Scientist: The nanobody covers a patch of strands and loops that includes both ends of the target chain, a dihydrolipoamide acyltransferase from an Acidimicrobiaceae bacterium, possibly just one domain of it.

The target is: MTYEVIMPKTGMYEGSVTLTEWLVEDGGEVVAGEPLFVMESDKVEMEIEAEFSGRVHQEAEPGLEAPIGTRIGVIVETP

The starting nanobody is: EVQLVESGGGLVQAGGSLRLSCVASGITIDDHLMAWYRQPPGNERDWVATIGGDRPSYADSVKGRFTVSRDNAKNTLYLQMNSLEPEDTATYYCWDADAEIWGQGTLVTVSS

Folding the sequences together gives this model.
């Protein structure tokens, strides 16, 4: 299974968000519930947890400013 | 029918090079997240390399020796394998993350 990693809406703010840091290395494994990345939304930094376990493939670099819902990577559960 | 077909495997001596190809049909792979995996004899399938857009990533065991690339005009994913070691012996599989399909695999044997 392949699961999208997006920059989520976390409140009433609907502007752009910034990916500030990946907390799991590109190609690294993550367990559901573990911190996956940090984003800045409306000048507040927050950790976003992985919703699924698997191997993380990063598609965006830290510093990306983009709309809520932008895909920044994927989690690959098992081959 | 949607397929990924690997080729380019074979027998090679340690220190040698091979280039694997994965030709896609029935889909266009232009913006897909594509990966190479390998299954050593008697072991589980291990991740080797991924390419999403133009951004490659590699398992530590192959960094500096292997290069993943894509030719969108040929609808083909490549894996250039240099400085091959006996530990690289495996069946190599192409995988399309967006289409969720595997190729059939191509065998690479590295002899000492």
């Amino acid at each position: 299974m392949t699961y999208e990693v997006i920059m989520p809406k976390t409140g009433m703010y609907e502007g752009s968000v910034t990916l500030t840091e990946w907390l799991v290395e590109d190609g690294g494994e993550v367990v559901a519930g573990e911190p996956l990345f940090v984003m800045e939304s409306d000048k507040v930094e927050m950790e976003i947890e992985a919703e699924f376990s698997g191997r993380v493939h990063q598609e965006a670099e830290p510093g990306l400013e983009a709309p809520i819902g932008t895909r920044i990577g994927v989690i690959v559960e098992t081959p | 029918e949607v397929q990924l077909v690997e080729s380019g495997g074979g027998l090679v001596q340690a220190g040698g090079s091979l280039r694997l190809s994965c030709v896609a049909s029935g889909i266009t792979i232009d913006d897909h997240l594509m990966a190479w995996y390998r299954q050593p004899p008697g072991n589980e399938r291990d991740w080797v390399a991924t390419i999403g857009g133009d951004r490659p990533s590699y398992a530590d065991s192959v960094k500096g020796r292997f290069t993943v690339s894509r030719d969108n005009a040929k609808n083909t994913l490549y894996l250039q394998m240099n400085s091959l070691e006996p530990e690289d012996t495996a069946t190599y599989y192409c995988w399309d993350a967006d289409a969720e399909i595997w190729g059939q695999g191509t065998l690479v044997t590295v002899s000492s």

How does it sit?

Colleague: All the structures and binding verdicts here come from computation, with no measurements behind them. Numbering runs sequentially along each chain rather than by an antibody scheme. The binder's framework lies against target R55, H57 and P79, and CDR1 touches target H57, E59 and V74. CDR2 makes polar contacts with target D26, H57, Q58 and E61, while CDR3 reaches target T2, R71 and V76. Each candidate is compared with the reference, the best design so far.

Scientist: Binder E100, in CDR3, only grazes target M1 and T2. What does E100D do?

Colleague: It is predicted to boost binding, and becomes the reference. D100 hydrogen-bonds to target T2 and rests against it, and binder Y37 and R45 gain framework contacts. The shorter side chain probably holds its carboxylate at a better distance from the threonine.

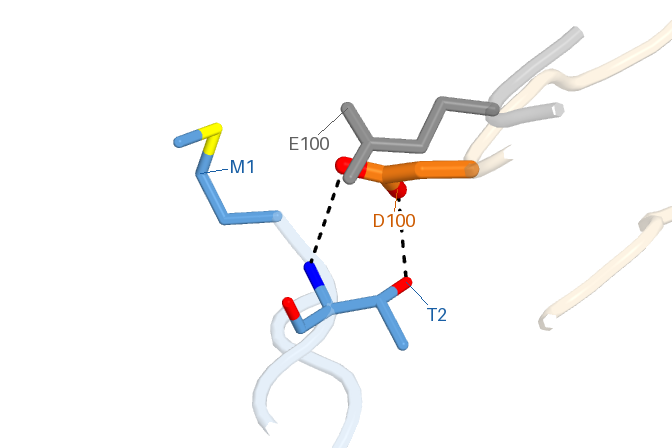
E100D beside target M1 and T2, with the old side chain gray, the new one orange and target residues blue. Dashes in these pictures mark polar contacts in a single prediction; some don't hold up in repeat predictions, and the text doesn't count them.

Scientist: Also in CDR3, A97 lightly touches target T2 and V74. What about A97I?

Colleague: That is a large predicted loss, with no reliable binding pose. Isoleucine might seem a natural partner for valine, but there may be too little room for it.

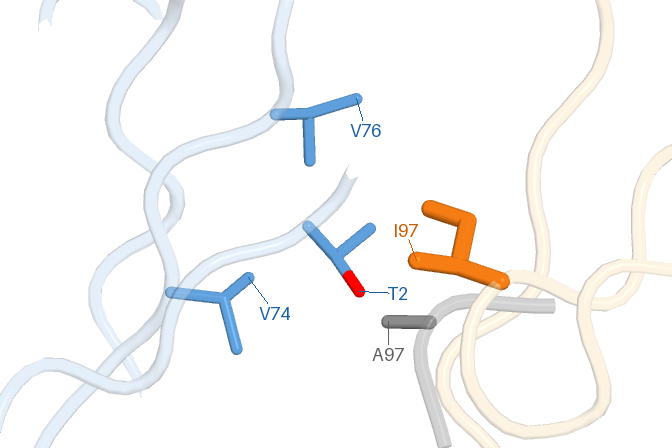
A97I with target T2, V74 and V76.

Scientist: D100 leans on target T2 and hydrogen-bonds to it. How does D100S compare?

Colleague: Predicted binding is about the same, so D100 stays. Serine keeps the hydrogen bond without the packing, suggesting that a short polar group matters more than the charge.

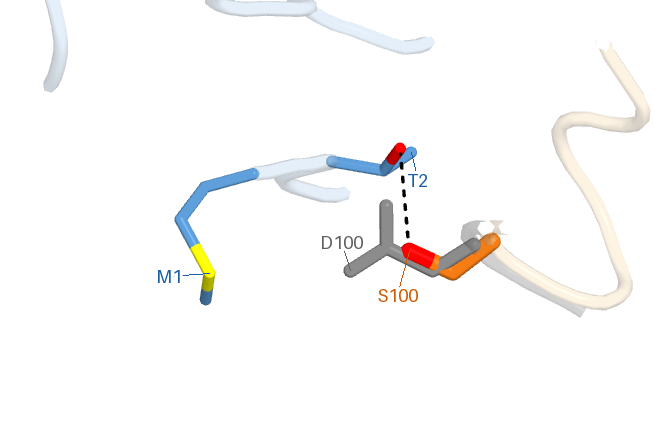
D100S with target M1 and T2.

Scientist: And D100W, replacing that same partner of target T2?

Colleague: It is predicted to bind far worse, and no dependable pose emerges. The indole probably cannot fit where a short side chain meets the threonine.

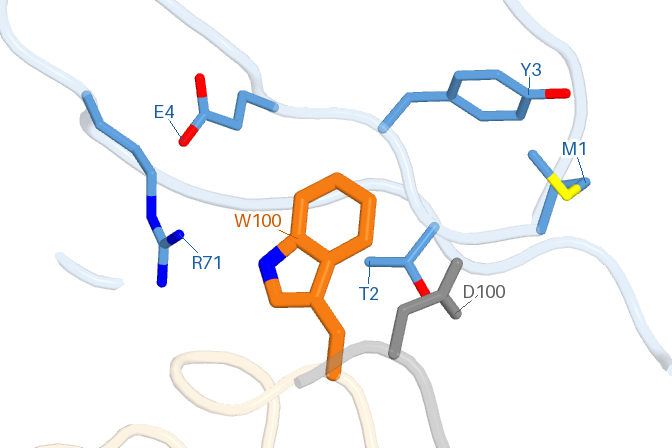
D100W with target M1, T2, Y3, E4 and R71.

Scientist: What does A97S make of the alanine's faint contact with target T2 and V74?

Colleague: There is no real predicted change, and the reference keeps alanine. Serine hydrogen-bonds to target R71 and sits against V74. It seems small enough to fit, though the new bond brings no net benefit.

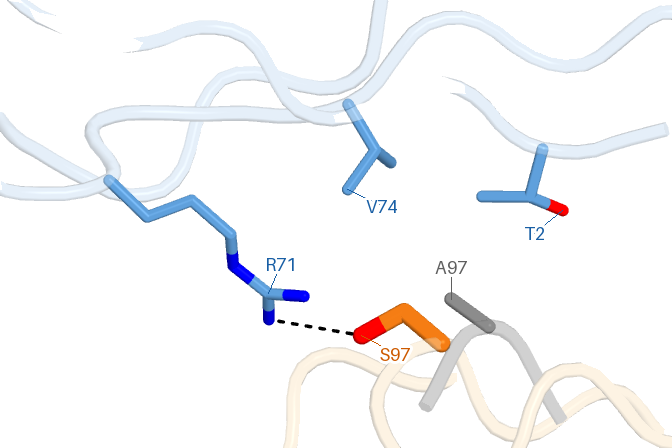
A97S with target T2, R71 and V74.

Scientist: In CDR1, L33 lies against target E59 and V74. What happens with L33R?

Colleague: The mutation is predicted to diminish binding sharply, leaving no trustworthy pose. Arginine could in principle pair with target E59, but a long, charged side chain probably fits poorly beside V74 and near R71.

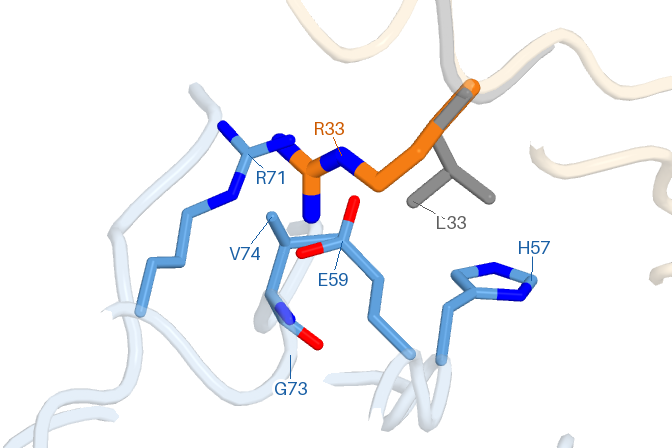
L33R, laid onto the earlier design's pose, with target H57, E59, R71, G73 and V74.

Scientist: A99, in CDR3, has no steady contact with the target. Does A99S matter?

Colleague: Predicted binding hardly moves, so it is not kept. Serine finds no steady partner either, and binder W102 loses contact with target P79 at no evident cost.

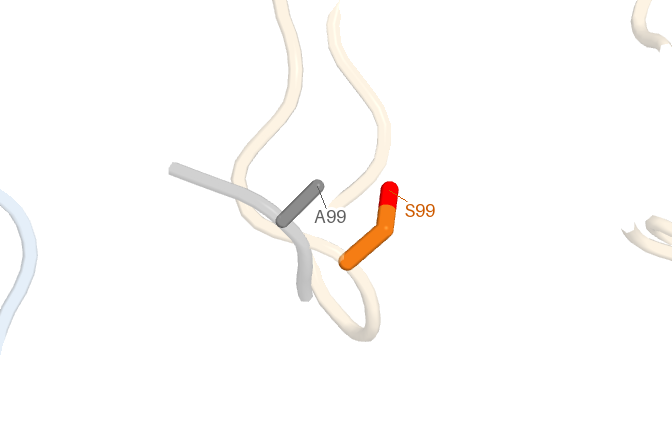
A99S, with no target residue close enough to be drawn.

Scientist: What if D100Y replaces the aspartate that bonds to target T2?

Colleague: The result is a predicted loss. Tyrosine lies against target T2 and hydrogen-bonds to E4, and binder R55 and A97 pick up contacts. However, the hydrogen bond to T2 is gone, and those additions apparently cannot make up for a large ring in place of a short polar group.

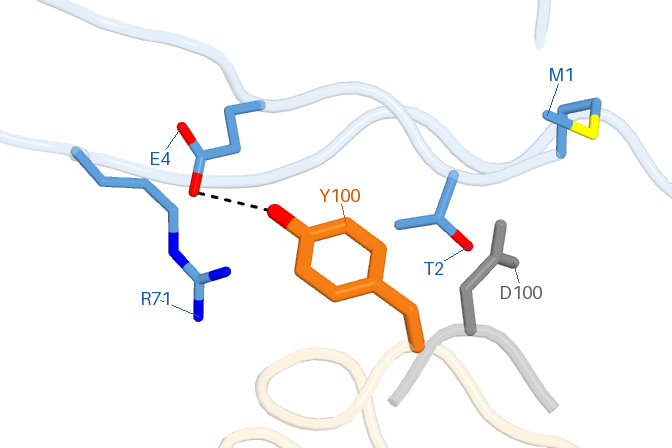
D100Y with target M1, T2, E4 and R71.

Scientist: In CDR2, S57 hydrogen-bonds to target D26. How does S57A fare?

Colleague: It is predicted to bind about equally well, and serine stays. Alanine only brushes target D26, so that hydrogen bond appears dispensable.

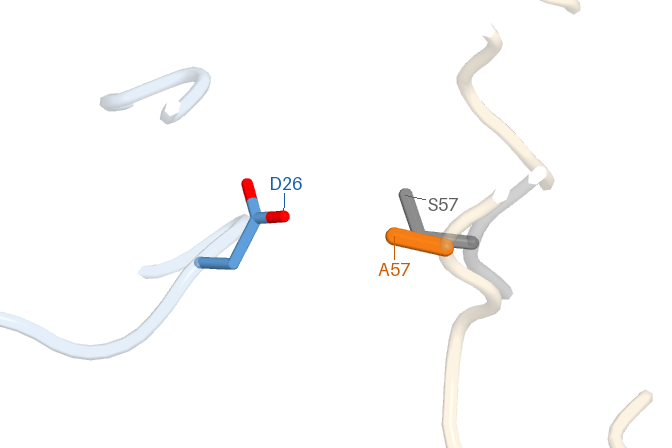
S57A with target D26.

Scientist: And S57G, removing the side chain that meets target D26 altogether?

Colleague: This one is predicted to bind worse. Glycine also just grazes target D26, while binder D100 and W102 lose packing and binder L33 and R55 gain contacts. Since alanine is tolerated, the lost hydrogen bond is an unlikely explanation; extra backbone flexibility is more plausible.

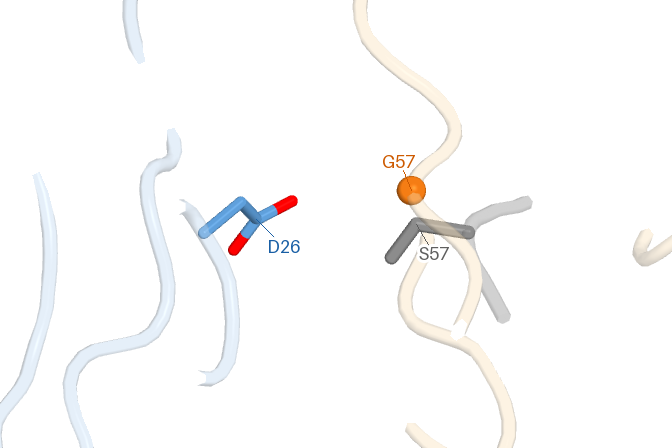
S57G with target D26.

Scientist: T50, also in CDR2, hydrogen-bonds to target H57. What does T50G give?

Colleague: A large predicted loss, without a credible pose. Glycine removes the hydroxyl, may leave a gap beside the histidine and may loosen the backbone. This candidate cannot separate those effects.

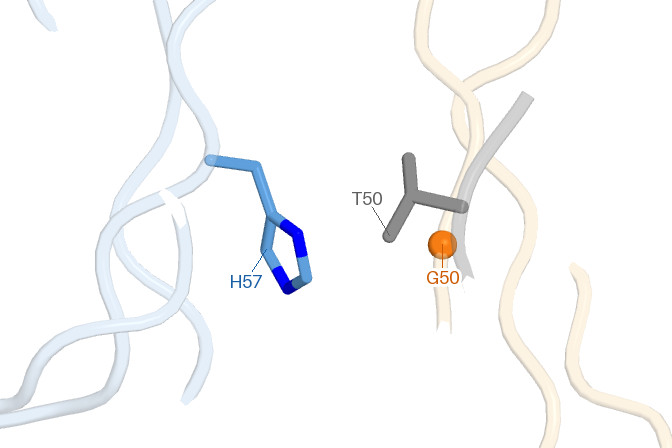
T50G with target H57.

Scientist: S57Y swaps the hydroxyl that bonds to target D26 for one on a ring. What follows?

Colleague: It is predicted to diminish binding greatly, and the complex has no convincing arrangement. Tyrosine is probably too large for a spot that accepts serine or alanine.

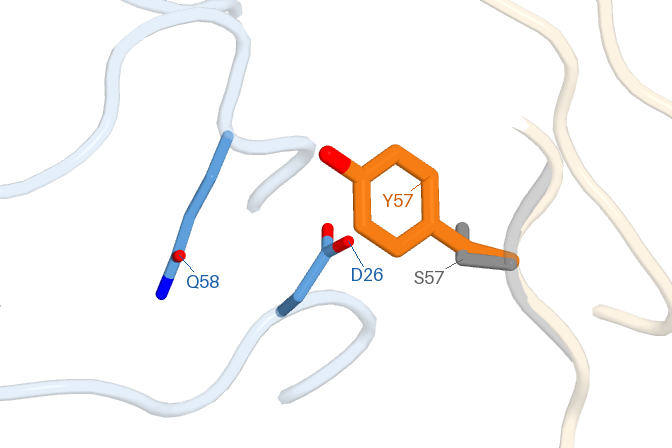
S57Y, laid onto the earlier design's pose, with target D26 and Q58.

Scientist: How about A97N, where alanine skims target T2 and V74?

Colleague: The candidate is predicted to bind much worse, with no settled pose. Polar asparagine and nonpolar isoleucine both fare badly while serine is tolerated, which points to size as the limit.

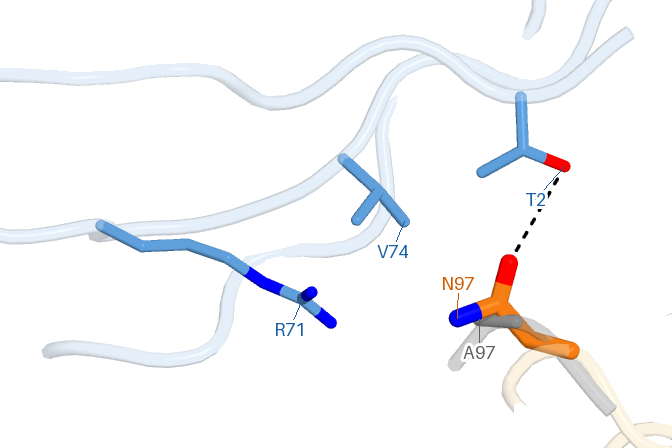
A97N with target T2, R71 and V74.

Scientist: D98, in CDR3, forms a salt bridge with target R71 but is close to the like-charged E59. What does D98Q do?

Colleague: Predicted binding is essentially level, so D98 remains. Glutamine makes only slight contact with either residue, and losing the attraction may be offset by losing the repulsion. Contacts also shift elsewhere, including a new salt bridge from binder D46 to target R55.

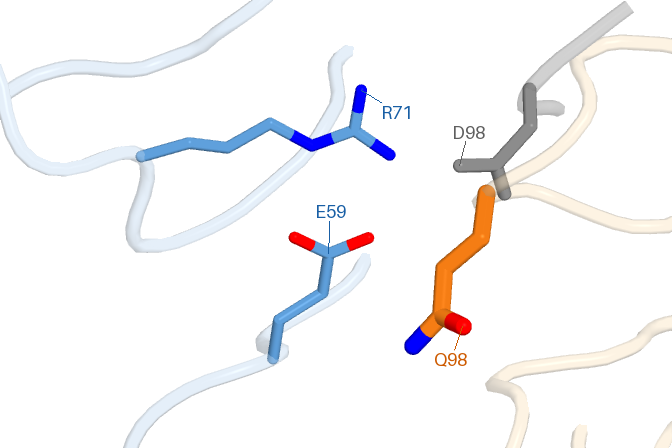
D98Q with target E59 and R71.

Scientist: D54, in CDR2, makes no lasting target contact. What about D54S?

Colleague: That is a predicted gain, and the reference now carries it alongside E100D. Serine touches target E61 and hydrogen-bonds to it, although binder L33 and R55 lose some packing. Replacing a negative charge with a hydroxyl probably lets the loop approach this acidic surface.

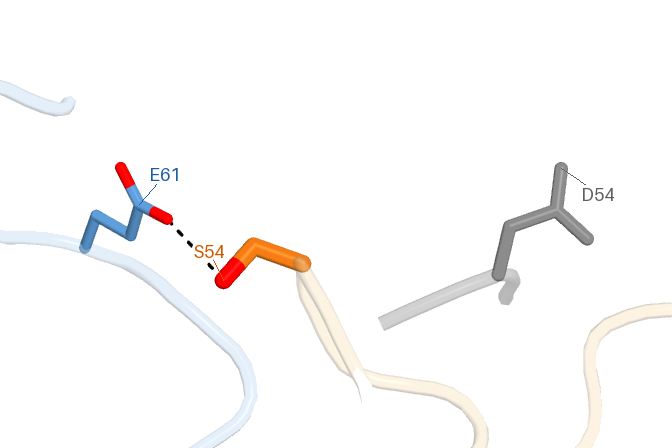
D54S with target E61, the old binder laid onto the new pose.

Scientist: In this reference A97 rests against target V74. How does A97I do here?

Colleague: Again there is a large predicted loss and no reliable pose. The CDR2 mutation apparently does nothing to make room at this position.

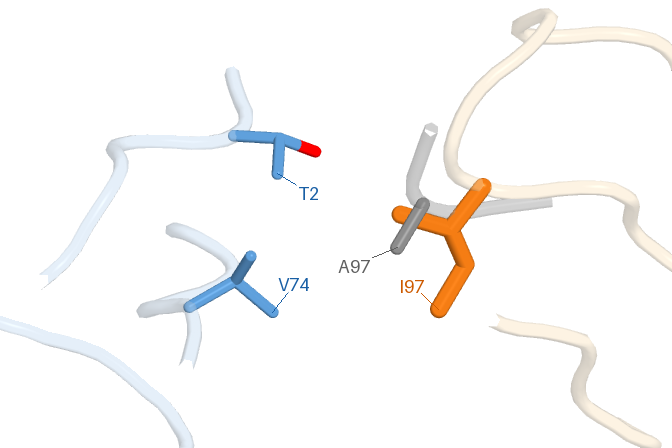
A97I with target T2 and V74.

Scientist: D100 still touches and hydrogen-bonds to target T2. What comes of D100F?

Colleague: It is predicted to bind far worse. The ring lies against target T2 and E4 but can hydrogen-bond to neither, and binder L33, Y37 and R45 lose contacts. Tyrosine's bond to E4 may explain its milder predicted loss on the earlier reference, but all three aromatics trail aspartate.

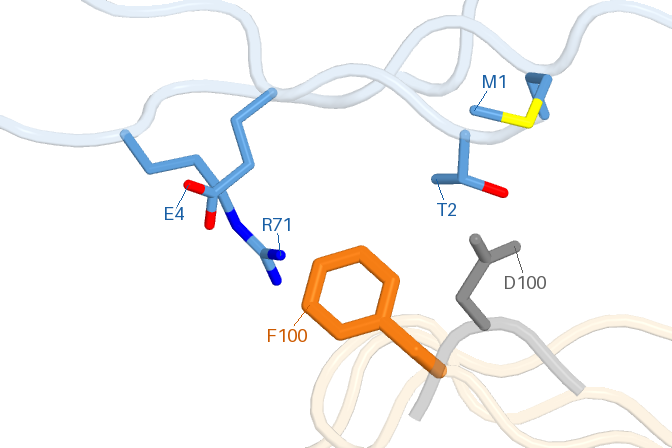
D100F with target M1, T2, E4 and R71.

Scientist: G52, in CDR2, is only just in contact with target E59. What does G52F do?

Colleague: It is predicted to boost binding greatly, and joins the reference. Phenylalanine settles against target E59, binder L33 now contacts target H57 and E59 instead of V74, and binder D100 reaches target M1. The ring probably fills empty space and covers the glutamate's aliphatic portion. Binder S54 loses its hydrogen bond to target E61, so that bond is not needed for this predicted gain.

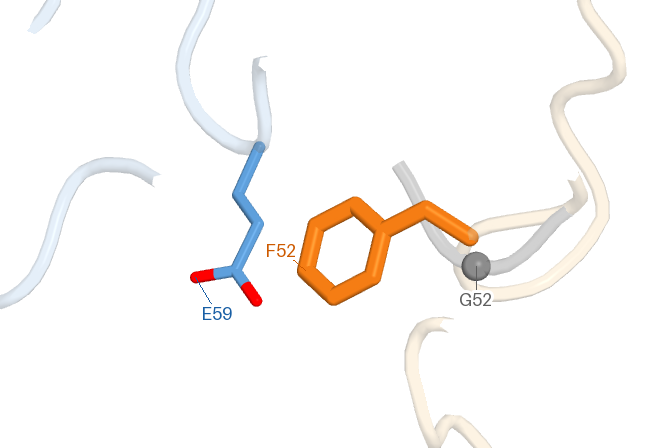
G52F with target E59.

Scientist: With L33 now against target H57 and E59, how does L33Y fare?

Colleague: The prediction is a large loss, with no well-defined pose. As with arginine, a side chain longer and more polar than leucine probably does not fit here.

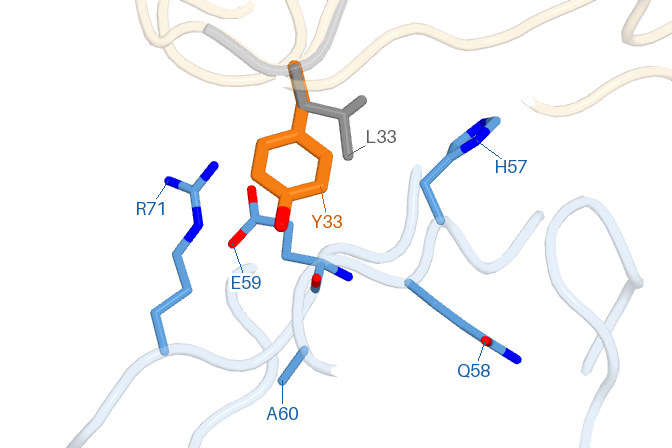
L33Y, laid onto the earlier design's pose, with target H57, Q58, E59, A60 and R71.

Scientist: Which design is best overall?

Colleague: The one combining E100D, D54S and G52F. It is predicted to bind far better than the start, and its interface is modelled with confidence.

Its sequence is: EVQLVESGGGLVQAGGSLRLSCVASGITIDDHLMAWYRQPPGNERDWVATIFGSRPSYADSVKGRFTVSRDNAKNTLYLQMNSLEPEDTATYYCWDADADIWGQGTLVTVSS

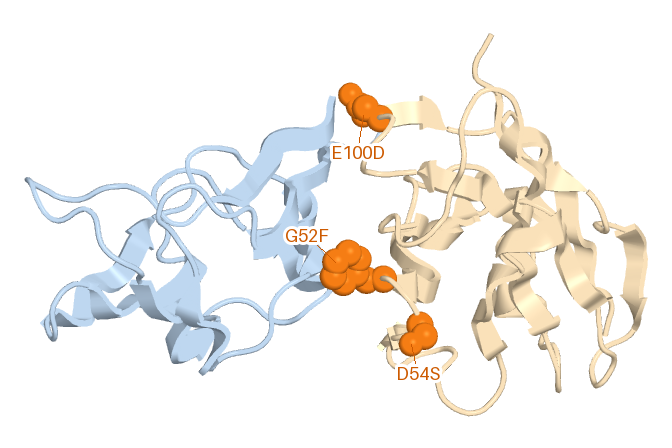
The whole final complex, target pale blue and binder pale orange, with side chains that differ from the start as orange spheres.

Scientist: So what does this target want from a binder?

Colleague: The predictions favor a broad, close fit around target H57, which meets binder L33, Y37, W47, T50 and W95. Binder R45 and W102 cover target T78 and P79, binder D46 pairs with target R55, and binder R55 pairs with target E61. Of these binder residues, only L33 and T50 are probed by mutation, and both are best kept.

On the binder's CDR2, the predictions favor phenylalanine at 52 against target E59, neutral serine over aspartate at 54 near target E61, and serine or alanine at 57 by target D26. In CDR3, they favor alanine or serine at 97 beside target V74, and a short hydrogen-bonding side chain, aspartate or serine, at 100 for target T2. Positions 98 and 99 tolerate the modest changes tried.

They disfavor arginine or tyrosine at binder position 33, glycine at 50 or 57, tyrosine at 57, larger side chains at 97 and aromatics at 100. Added bulk is predicted to help only at 52, where the starting glycine seems to leave room to fill.